The target is a prophage protein from Enterobacterales, and the sequence used here may represent a single domain of it.

Target sequence: MYDDTPLELDELIDQCRALVYAAVRIEREGVREILLFILQERIECLHNTCQKQIKEELAEANATNG

The site is helical. It offers nonpolar side chains, including Leu9, Ile13, Val20, Leu36, Leu39, Ile43, Leu46 and Ile54, interspersed with polar residues and the acids Asp10, Asp14, Glu33 and Glu44. The binder is an 86-residue minibinder with three helices.

Starting design: MKKKTAKEELKAAKKILKKLKKGEKISLEELFELVDAIFPTIIEELEDALKKPSTSKKMAKILEDVIRIANTQHKIIEKMKEKAEA

Here is the predicted structure of the unmutated complex.
């Protein structure tokens, strides 16, 4: 079952690490290409998740001081 | 004497990952440490693959694009870190 549910930060990191591991070791060029495109999407998701969490933490810090 | 080595950065990142998997909150400092461990690791693996002579021109271009994206995203987070420290 393919699902578009947002992934948590630890899941994105695990997926990026697994995708990198596979993409640099698999010899079949067609499979490597697919894995690298998926990796690119997961890296973007990882970045966006990190950005959101940083912004949320900064906003919470201001509210706590407030 | 408080400088971290590459091995210590990897251990710190694994500890932070364990906290996330338990559902525990991590601090902003811990999040930056995790990013500083993860992005360079991904980039290094991809750069090593790019250096292999067996890498086709098509594959090299894909690898270069992913490396560029990862570097840019890491730099953006570093700018956010600098802003948070000000």
């Amino acid at each position: 079952m393919y699902d578009d549910t947002p992934l948590e930060l630890d899941e994105l990191i695990d997926q990026c690490r697994a995708l990198v591991y596979a993409a640099v070791r698999i010899e079949r060029e067609g499979v490597r290409e697919i894995l690298l495109f998926i990796l690119q999407e997961r890296i973007e998701c990882l970045h966006n998740t990190c950005q959101k969490q940083i912004k949320e933490e900064l906003a919470e810090a201001n509210a706590t001081n407030g | 004497m408080k400088k971290k080595t590459a091995k210590e950065e990897l251990k710190a990142a694994k500890k932070i990952l364990k906290k996330l998997k338990k559902g525990e909150k991590i601090s902003l400092e811990e999040l930056f440490e995790l990013v500083d461990a993860i992005f360079p690791t991904i980039i290094e693996e991809l750069e090593d693959a790019l250096k292999k002579p067996s890498t086709s021109k098509k594959m090299a271009k894909i690898l270069e694009d992913v490396i560029r994206i990862a570097n840019t995203q890491h730099k953006i987070i570093e700018k956010m870190k600098e802003k948070a420290e000000a």

All structures and binding outcomes below come from computation, with no experimental measurement behind them. Each mutant is compared with its parent, the best design up to that point. Because edits come in groups, explanations of their individual effects are inferences.

## Mutant 1

L20P+V66Q+M80A greatly reduces predicted binding. Binder Leu20 rests against target Leu9 and Asp10, whereas proline loses both and may distort helix 1. In helix 3, Gln66 trades nonpolar contact with target Leu39 for hydrogen bonds to Gln40 and the Leu36 backbone. The short Ala80 retains target Ile54 but no longer reaches Gln51 or Lys55.

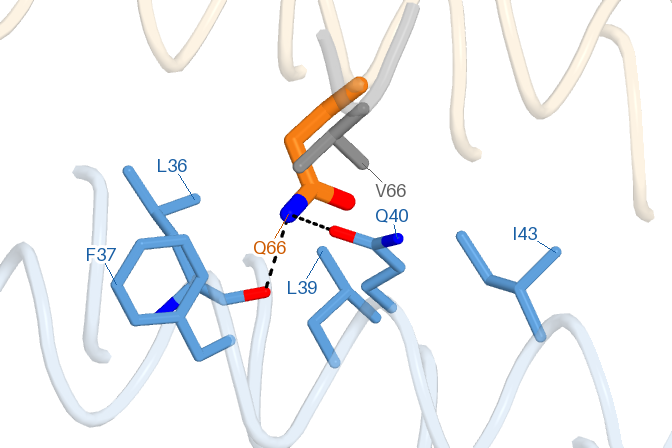
V66Q near target Leu36, Leu39 and Gln40, with the old side chain gray, the new one orange and target residues blue. Here and below, any dashes link polar atoms that lie close in one sampled model; the discussion ignores those that don't recur across predictions.

## Mutant 2

With L34I+L46Y+S54I, predicted binding is sharply reduced. In the parent, Leu34 and Leu46 of helix 2 meet target Ile13 and Leu39, respectively, while loop residue Ser54 makes no lasting contact. The mutant cannot be placed reliably on the target, so crowding by the larger tyrosine is only a possibility.

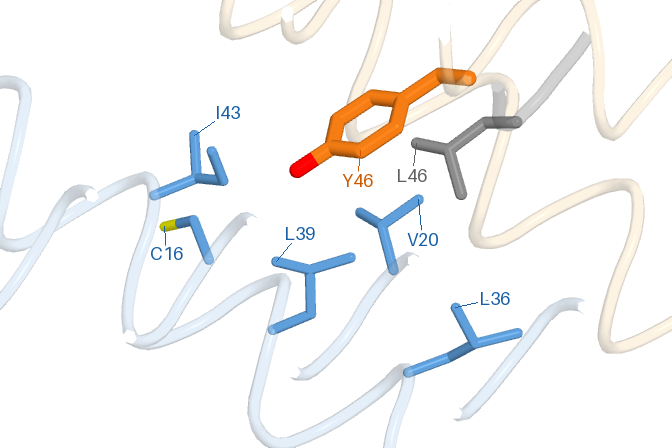
L46Y with target Val20, Leu36 and Leu39.

## Mutant 3

Predicted binding is greatly reduced by L17K+I77F+M80L. Binder Lys17 keeps the contact with target Ile13 and adds salt bridges to Asp10 and Asp14. Phe77 extends from target His47 to Cys50 and Ile54, while Leu80 loses target Gln51 and Lys55. The added contacts do not explain the decline, although partly burying a lysine may be costly.

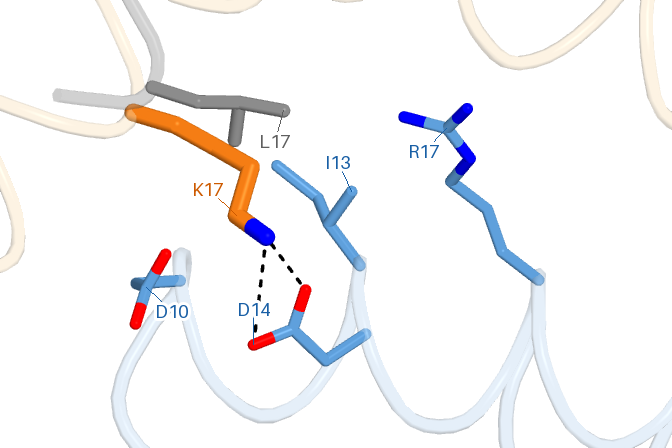
L17K beside target Asp10, Ile13 and Asp14.

## Mutant 4

I26S+V66I+Q73L+M80L leaves predicted binding much reduced. No dependable bound arrangement emerges. The parent's Gln73 lies against target Ile43, Glu44 and His47, a partly polar patch that may suit leucine poorly. The other edits alter a marginal loop contact and side chains facing target Leu39 and Ile54, so the cause is unresolved.

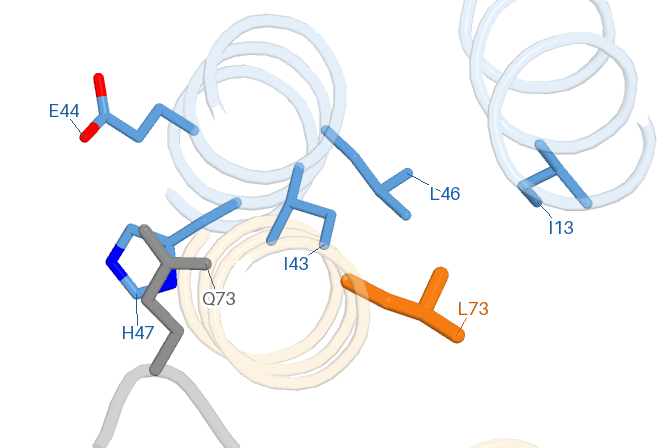
Q73L, overlaid on the parent's pose, near target Ile43, Glu44 and His47.

## Mutant 5

For K25R+L34Y+I76F, predicted binding is strongly reduced. Aromatic rings replace binder Leu34, which touches target Ile13, and binder Ile76, which touches target His47. Their bulk seems a likelier problem than the conservative loop edit, but the modelled complex is too uncertain to show this.

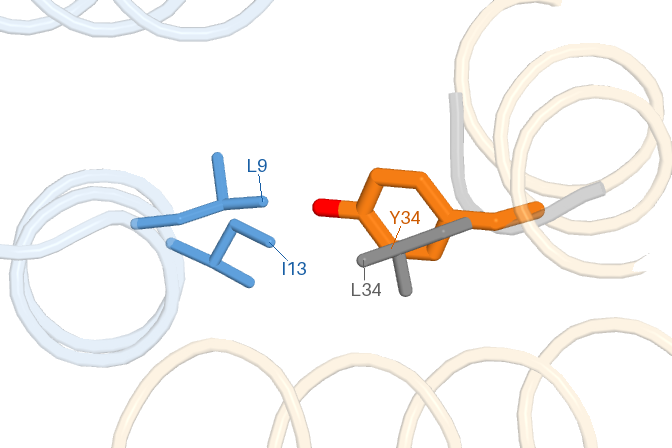
L34Y, superimposed on the parent's pose, with target Leu9 and Ile13.

## Mutant 6

K58R+L63Y+Q73Y reduces predicted binding by a wide margin. In the parent, Lys58 pairs with target Glu33, Leu63 meets target Leu36, and Gln73 adjoins target Glu44. All three helix 3 side chains grow, and without a trustworthy placement none can be singled out.

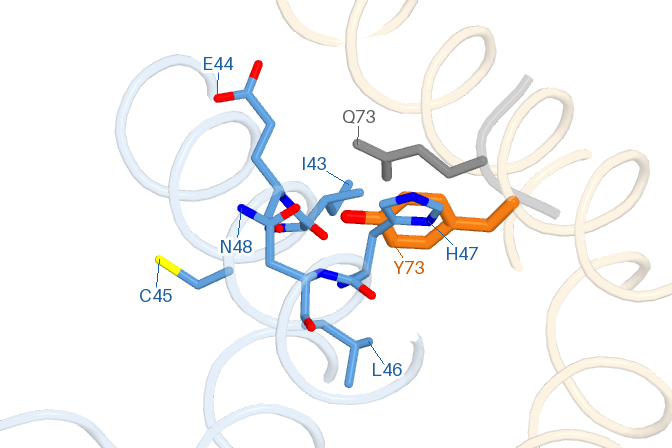
Q73Y, laid over the parent's pose, beside target Ile43, Glu44 and His47.

## Mutant 7

Predicted binding is heavily reduced with K21A+I69M+A70I. Alanine cannot keep the salt bridge from binder Lys21 to target Asp14. Met69 changes the side chain facing target Gln40, and Ile70 may be too large where alanine sits against target Ile43. The new contacts cannot be assigned with confidence.

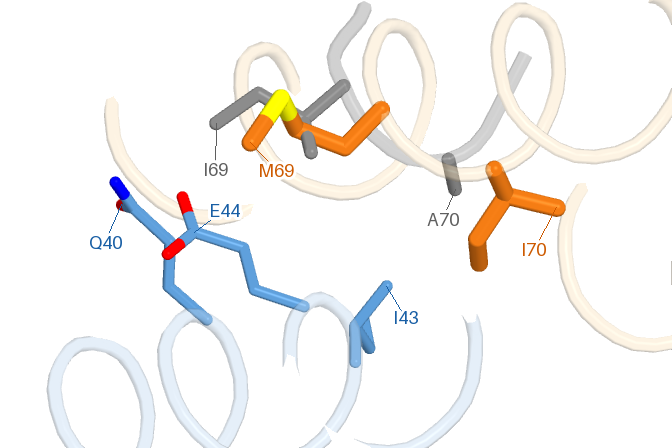
I69M+A70I, overlaid on the parent's pose, with target Gln40, Ile43 and Glu44.

## Mutant 8

L31F+I38V+K58E+Q73R gives greatly reduced predicted binding. Charge reversal at binder position 58 removes the salt bridge to target Glu33 and plausibly introduces repulsion. Phe31 gains target Leu9 and Cys50, Val38 stays on target Ile13, and Arg73 pairs with target Glu44 while leaving Ile43. Elsewhere, binder Leu28 loses target Leu58 and binder Ile77 loses target His47.

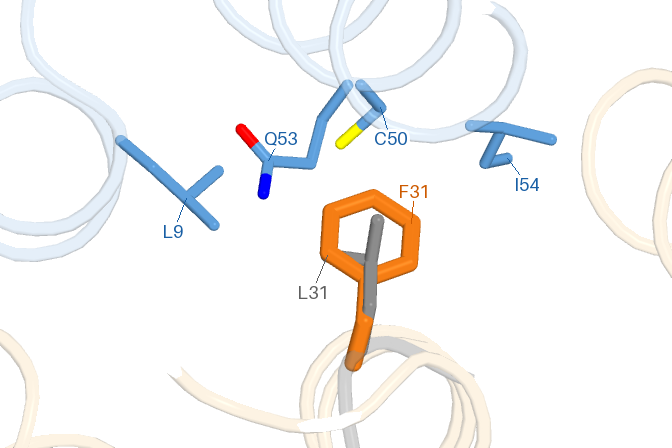
L31F among target Leu9, Cys50, Gln53 and Ile54.

## Mutant 9

After K51E+A60K+K79E+M80K, predicted binding is essentially unchanged. The first three positions have no persistent target contact before or after. Binder Lys80 still lies along target Gln51 and Ile54, suggesting that its long hydrocarbon stem can stand in for methionine. The starting design remains the parent.

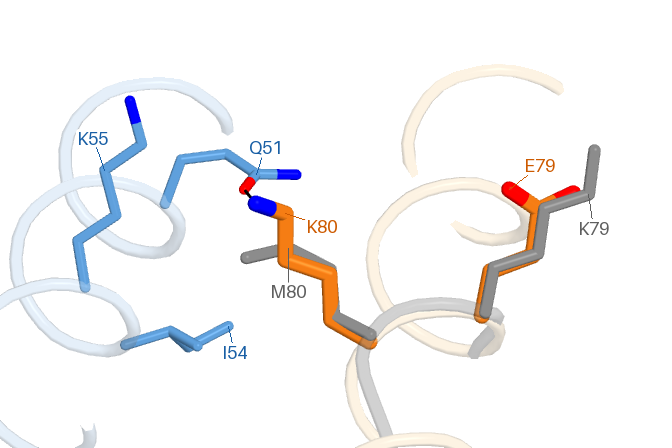
K79E+M80K near target Gln51, Ile54 and Lys55.

## Mutant 10

I38T+F39Y+Q73K improves predicted binding. Binder Lys73 gives up glutamine's contact with target Ile43, keeps His47 and forms a salt bridge with Glu44. Thr38 and Tyr39 preserve contacts with target Ile13 and Leu46, and binder Lys21 gains a salt bridge to target Asp10. Charge pairing plausibly helps, although a similar bridge from Arg73 does not rescue mutant 8. All three edits are carried forward.

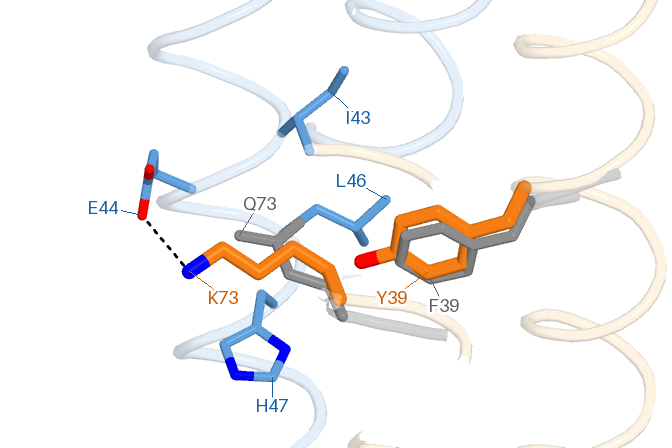
F39Y+Q73K with target Glu44, Leu46 and His47.

## Mutant 11

Predicted binding is reduced by L31V+F32D+E45S+V66T. Binder positions 31 and 32 both lose target Ile54, and Ser45 lacks the salt bridge that the parent's Glu45 makes to target Arg25. Thr66 keeps target Leu39 and adds a hydrogen bond to Gln40, apparently too little to offset those losses.

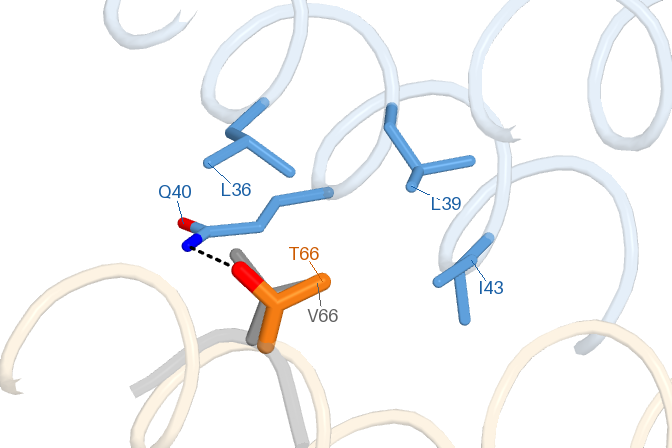
V66T beside target Leu39 and Gln40.

## Mutant 12

With K2P+L63Y+I69L, predicted binding is improved. Binder Tyr63 keeps target Leu36 and also reaches Arg32, while Leu69 adds target Ile43 to the existing Gln40 contact. Pro2 does not engage the target. Broader packing by helix 3 may outweigh the loss of binder Thr38 from target Ile13 and binder Leu46 from target Leu39. L63Y also occurs in mutant 6, showing that a group's result need not apply to each member. This mutant becomes the parent.

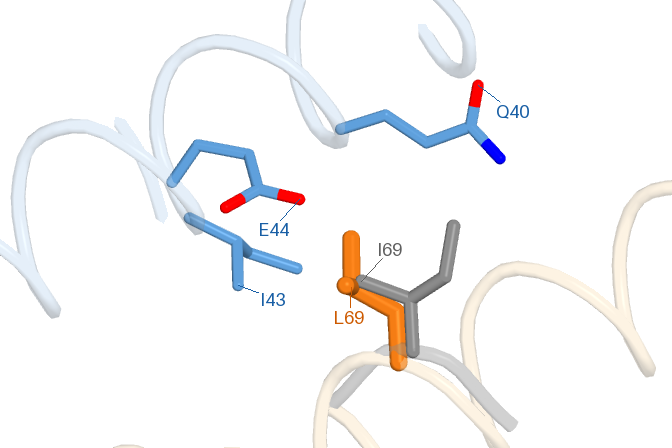
I69L with target Gln40, Ile43 and Glu44.

## Mutant 13

M1S+A37V+D65R+M80Q yields improved predicted binding. Binder Gln80 hydrogen-bonds to target Gln51, where methionine offers only packing, and keeps Ile54 while releasing Lys55. Ser1 and Val37 make no stable contact, and Arg65, like the aspartate before it, only grazes target Gln40. Binder Thr38 regains target Ile13, and Ile77 adds target Cys50. The new hydrogen bond may contribute, and all four edits pass into the parent.

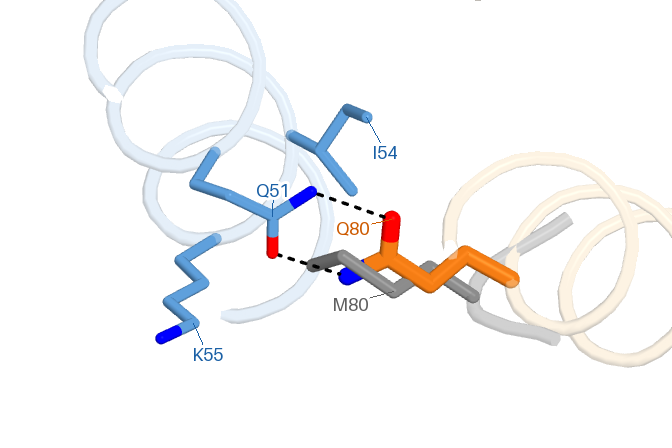
M80Q near target Gln51, Ile54 and Lys55.

## Mutant 14

Predicted binding is about the same with L34I+E45L+L46M. Binder Ile34 maintains contact with target Ile13. Leu45 exchanges the salt bridge to target Arg25 for packing against Tyr21, and Met46 shifts from target Val20 to Leu36. Gains and losses here and elsewhere seem to balance, and the parent is retained.

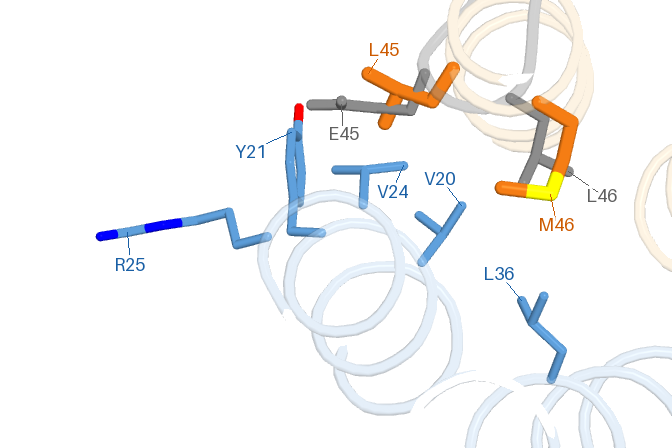
E45L+L46M with target Val20, Tyr21, Arg25 and Leu36.

## Mutant 15

K21N+L28H+I42Y+A70L severely reduces predicted binding. Binder Asn21 lacks the charge that pairs with target Asp10 and Asp14, and His28 replaces a leucine lying on target Ile54. Tyr42 and Leu70 add bulk near target Val20 and Ile43, respectively. Any of these could matter, as the binder's position is poorly defined.

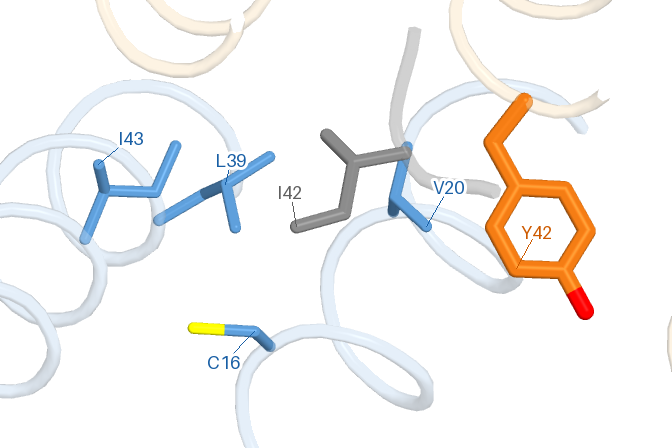
I42Y, superimposed on the parent's pose, near target Cys16, Val20 and Leu39.

## Mutant 16

For T38N+M59I+Y63R+I77L, predicted binding is greatly reduced. The parent's Met59 and Tyr63 together cover target Glu29, Arg32, Glu33 and Leu36, so Arg63 might be repelled by target Arg32. The other edits change side chains touching target Ile13 and His47. No reliable complex is available to separate these effects.

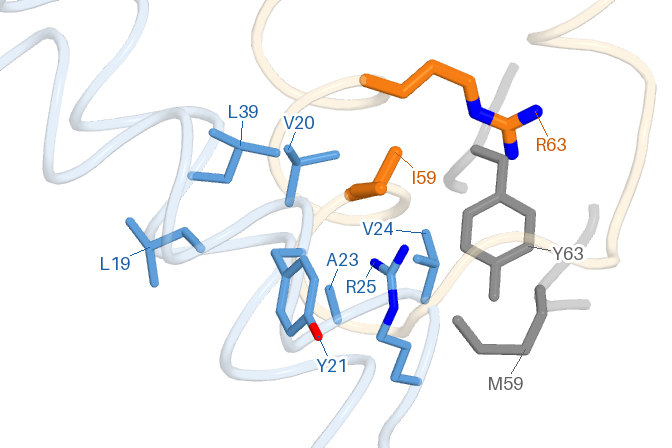
M59I+Y63R, laid over the parent's pose, with target Val20, Val24 and Arg25.

## Mutant 17

Predicted binding is sharply reduced by I42R+V66W+L69K. Charges replace binder Ile42 and Leu69, which contact nonpolar target Val20 and Ile43, and tryptophan replaces the compact valine against target Leu39 and Gln40. Buried charge and crowding are plausible causes, though the bound arrangement is uncertain.

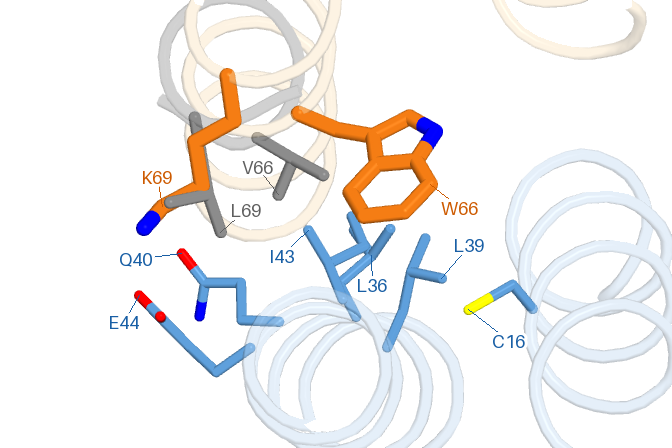
V66W+L69K, overlaid on the parent's pose, beside target Leu39, Gln40 and Ile43.

## Final design

Mutant 13 is the best design overall, with a confidently modelled interface and greatly improved predicted binding relative to the start. It carries M1S+K2P+A37V+I38T+F39Y+L63Y+D65R+I69L+Q73K+M80Q.

Final sequence: SPKKTAKEELKAAKKILKKLKKGEKISLEELFELVDVTYPTIIEELEDALKKPSTSKKMAKIYERVIRLANTKHKIIEKQKEKAEA

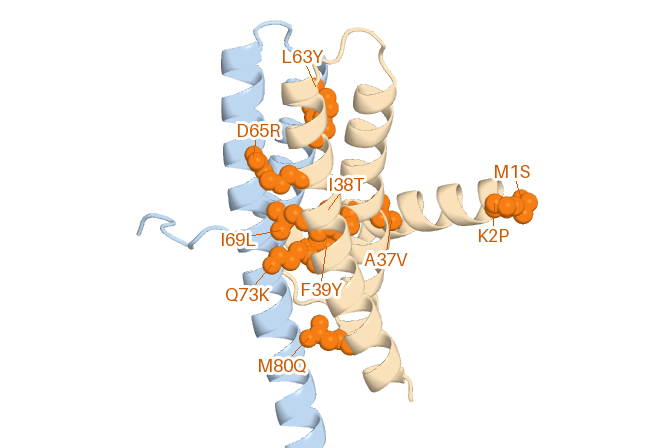
The final complex, with the target pale blue, the binder pale orange and side chains that differ from the start as orange spheres.

## What the predictions favor

The predictions favor nonpolar coverage from all three binder helices. Binder Leu17, Leu20 and Leu34 cover the target's Leu9 and Ile13 patch, while binder Leu28, Leu31, Phe32 and Ile77 gather around target Ile54. Modest aliphatic side chains at binder positions 42, 66 and 69 suit target Val20, Leu39 and Ile43. Tyrosine is accommodated at binder position 39 against target Leu46, and at 63 against target Arg32 and Leu36.

Around this core, the favored designs match the target's polar groups. Binder Lys21 pairs with target Asp10 and Asp14, Lys58 with target Glu33, and Lys73 with target Glu44. Binder position 80 suits a side chain that reaches both target Gln51 and Ile54, as glutamine does with an added hydrogen bond. The bridge from binder Glu45 to target Arg25 appears replaceable.

Since no edit is tested alone, the cautions are tentative. The predictions disfavor groups of binder edits that put proline at position 20, remove the positive charge at 21 or 58, introduce charge at 17, 32, 42, 63 or 69, or add bulk at 34, 42, 66 or 70. New salt bridges and hydrogen bonds do not ensure better predicted binding, particularly when existing packing is lost.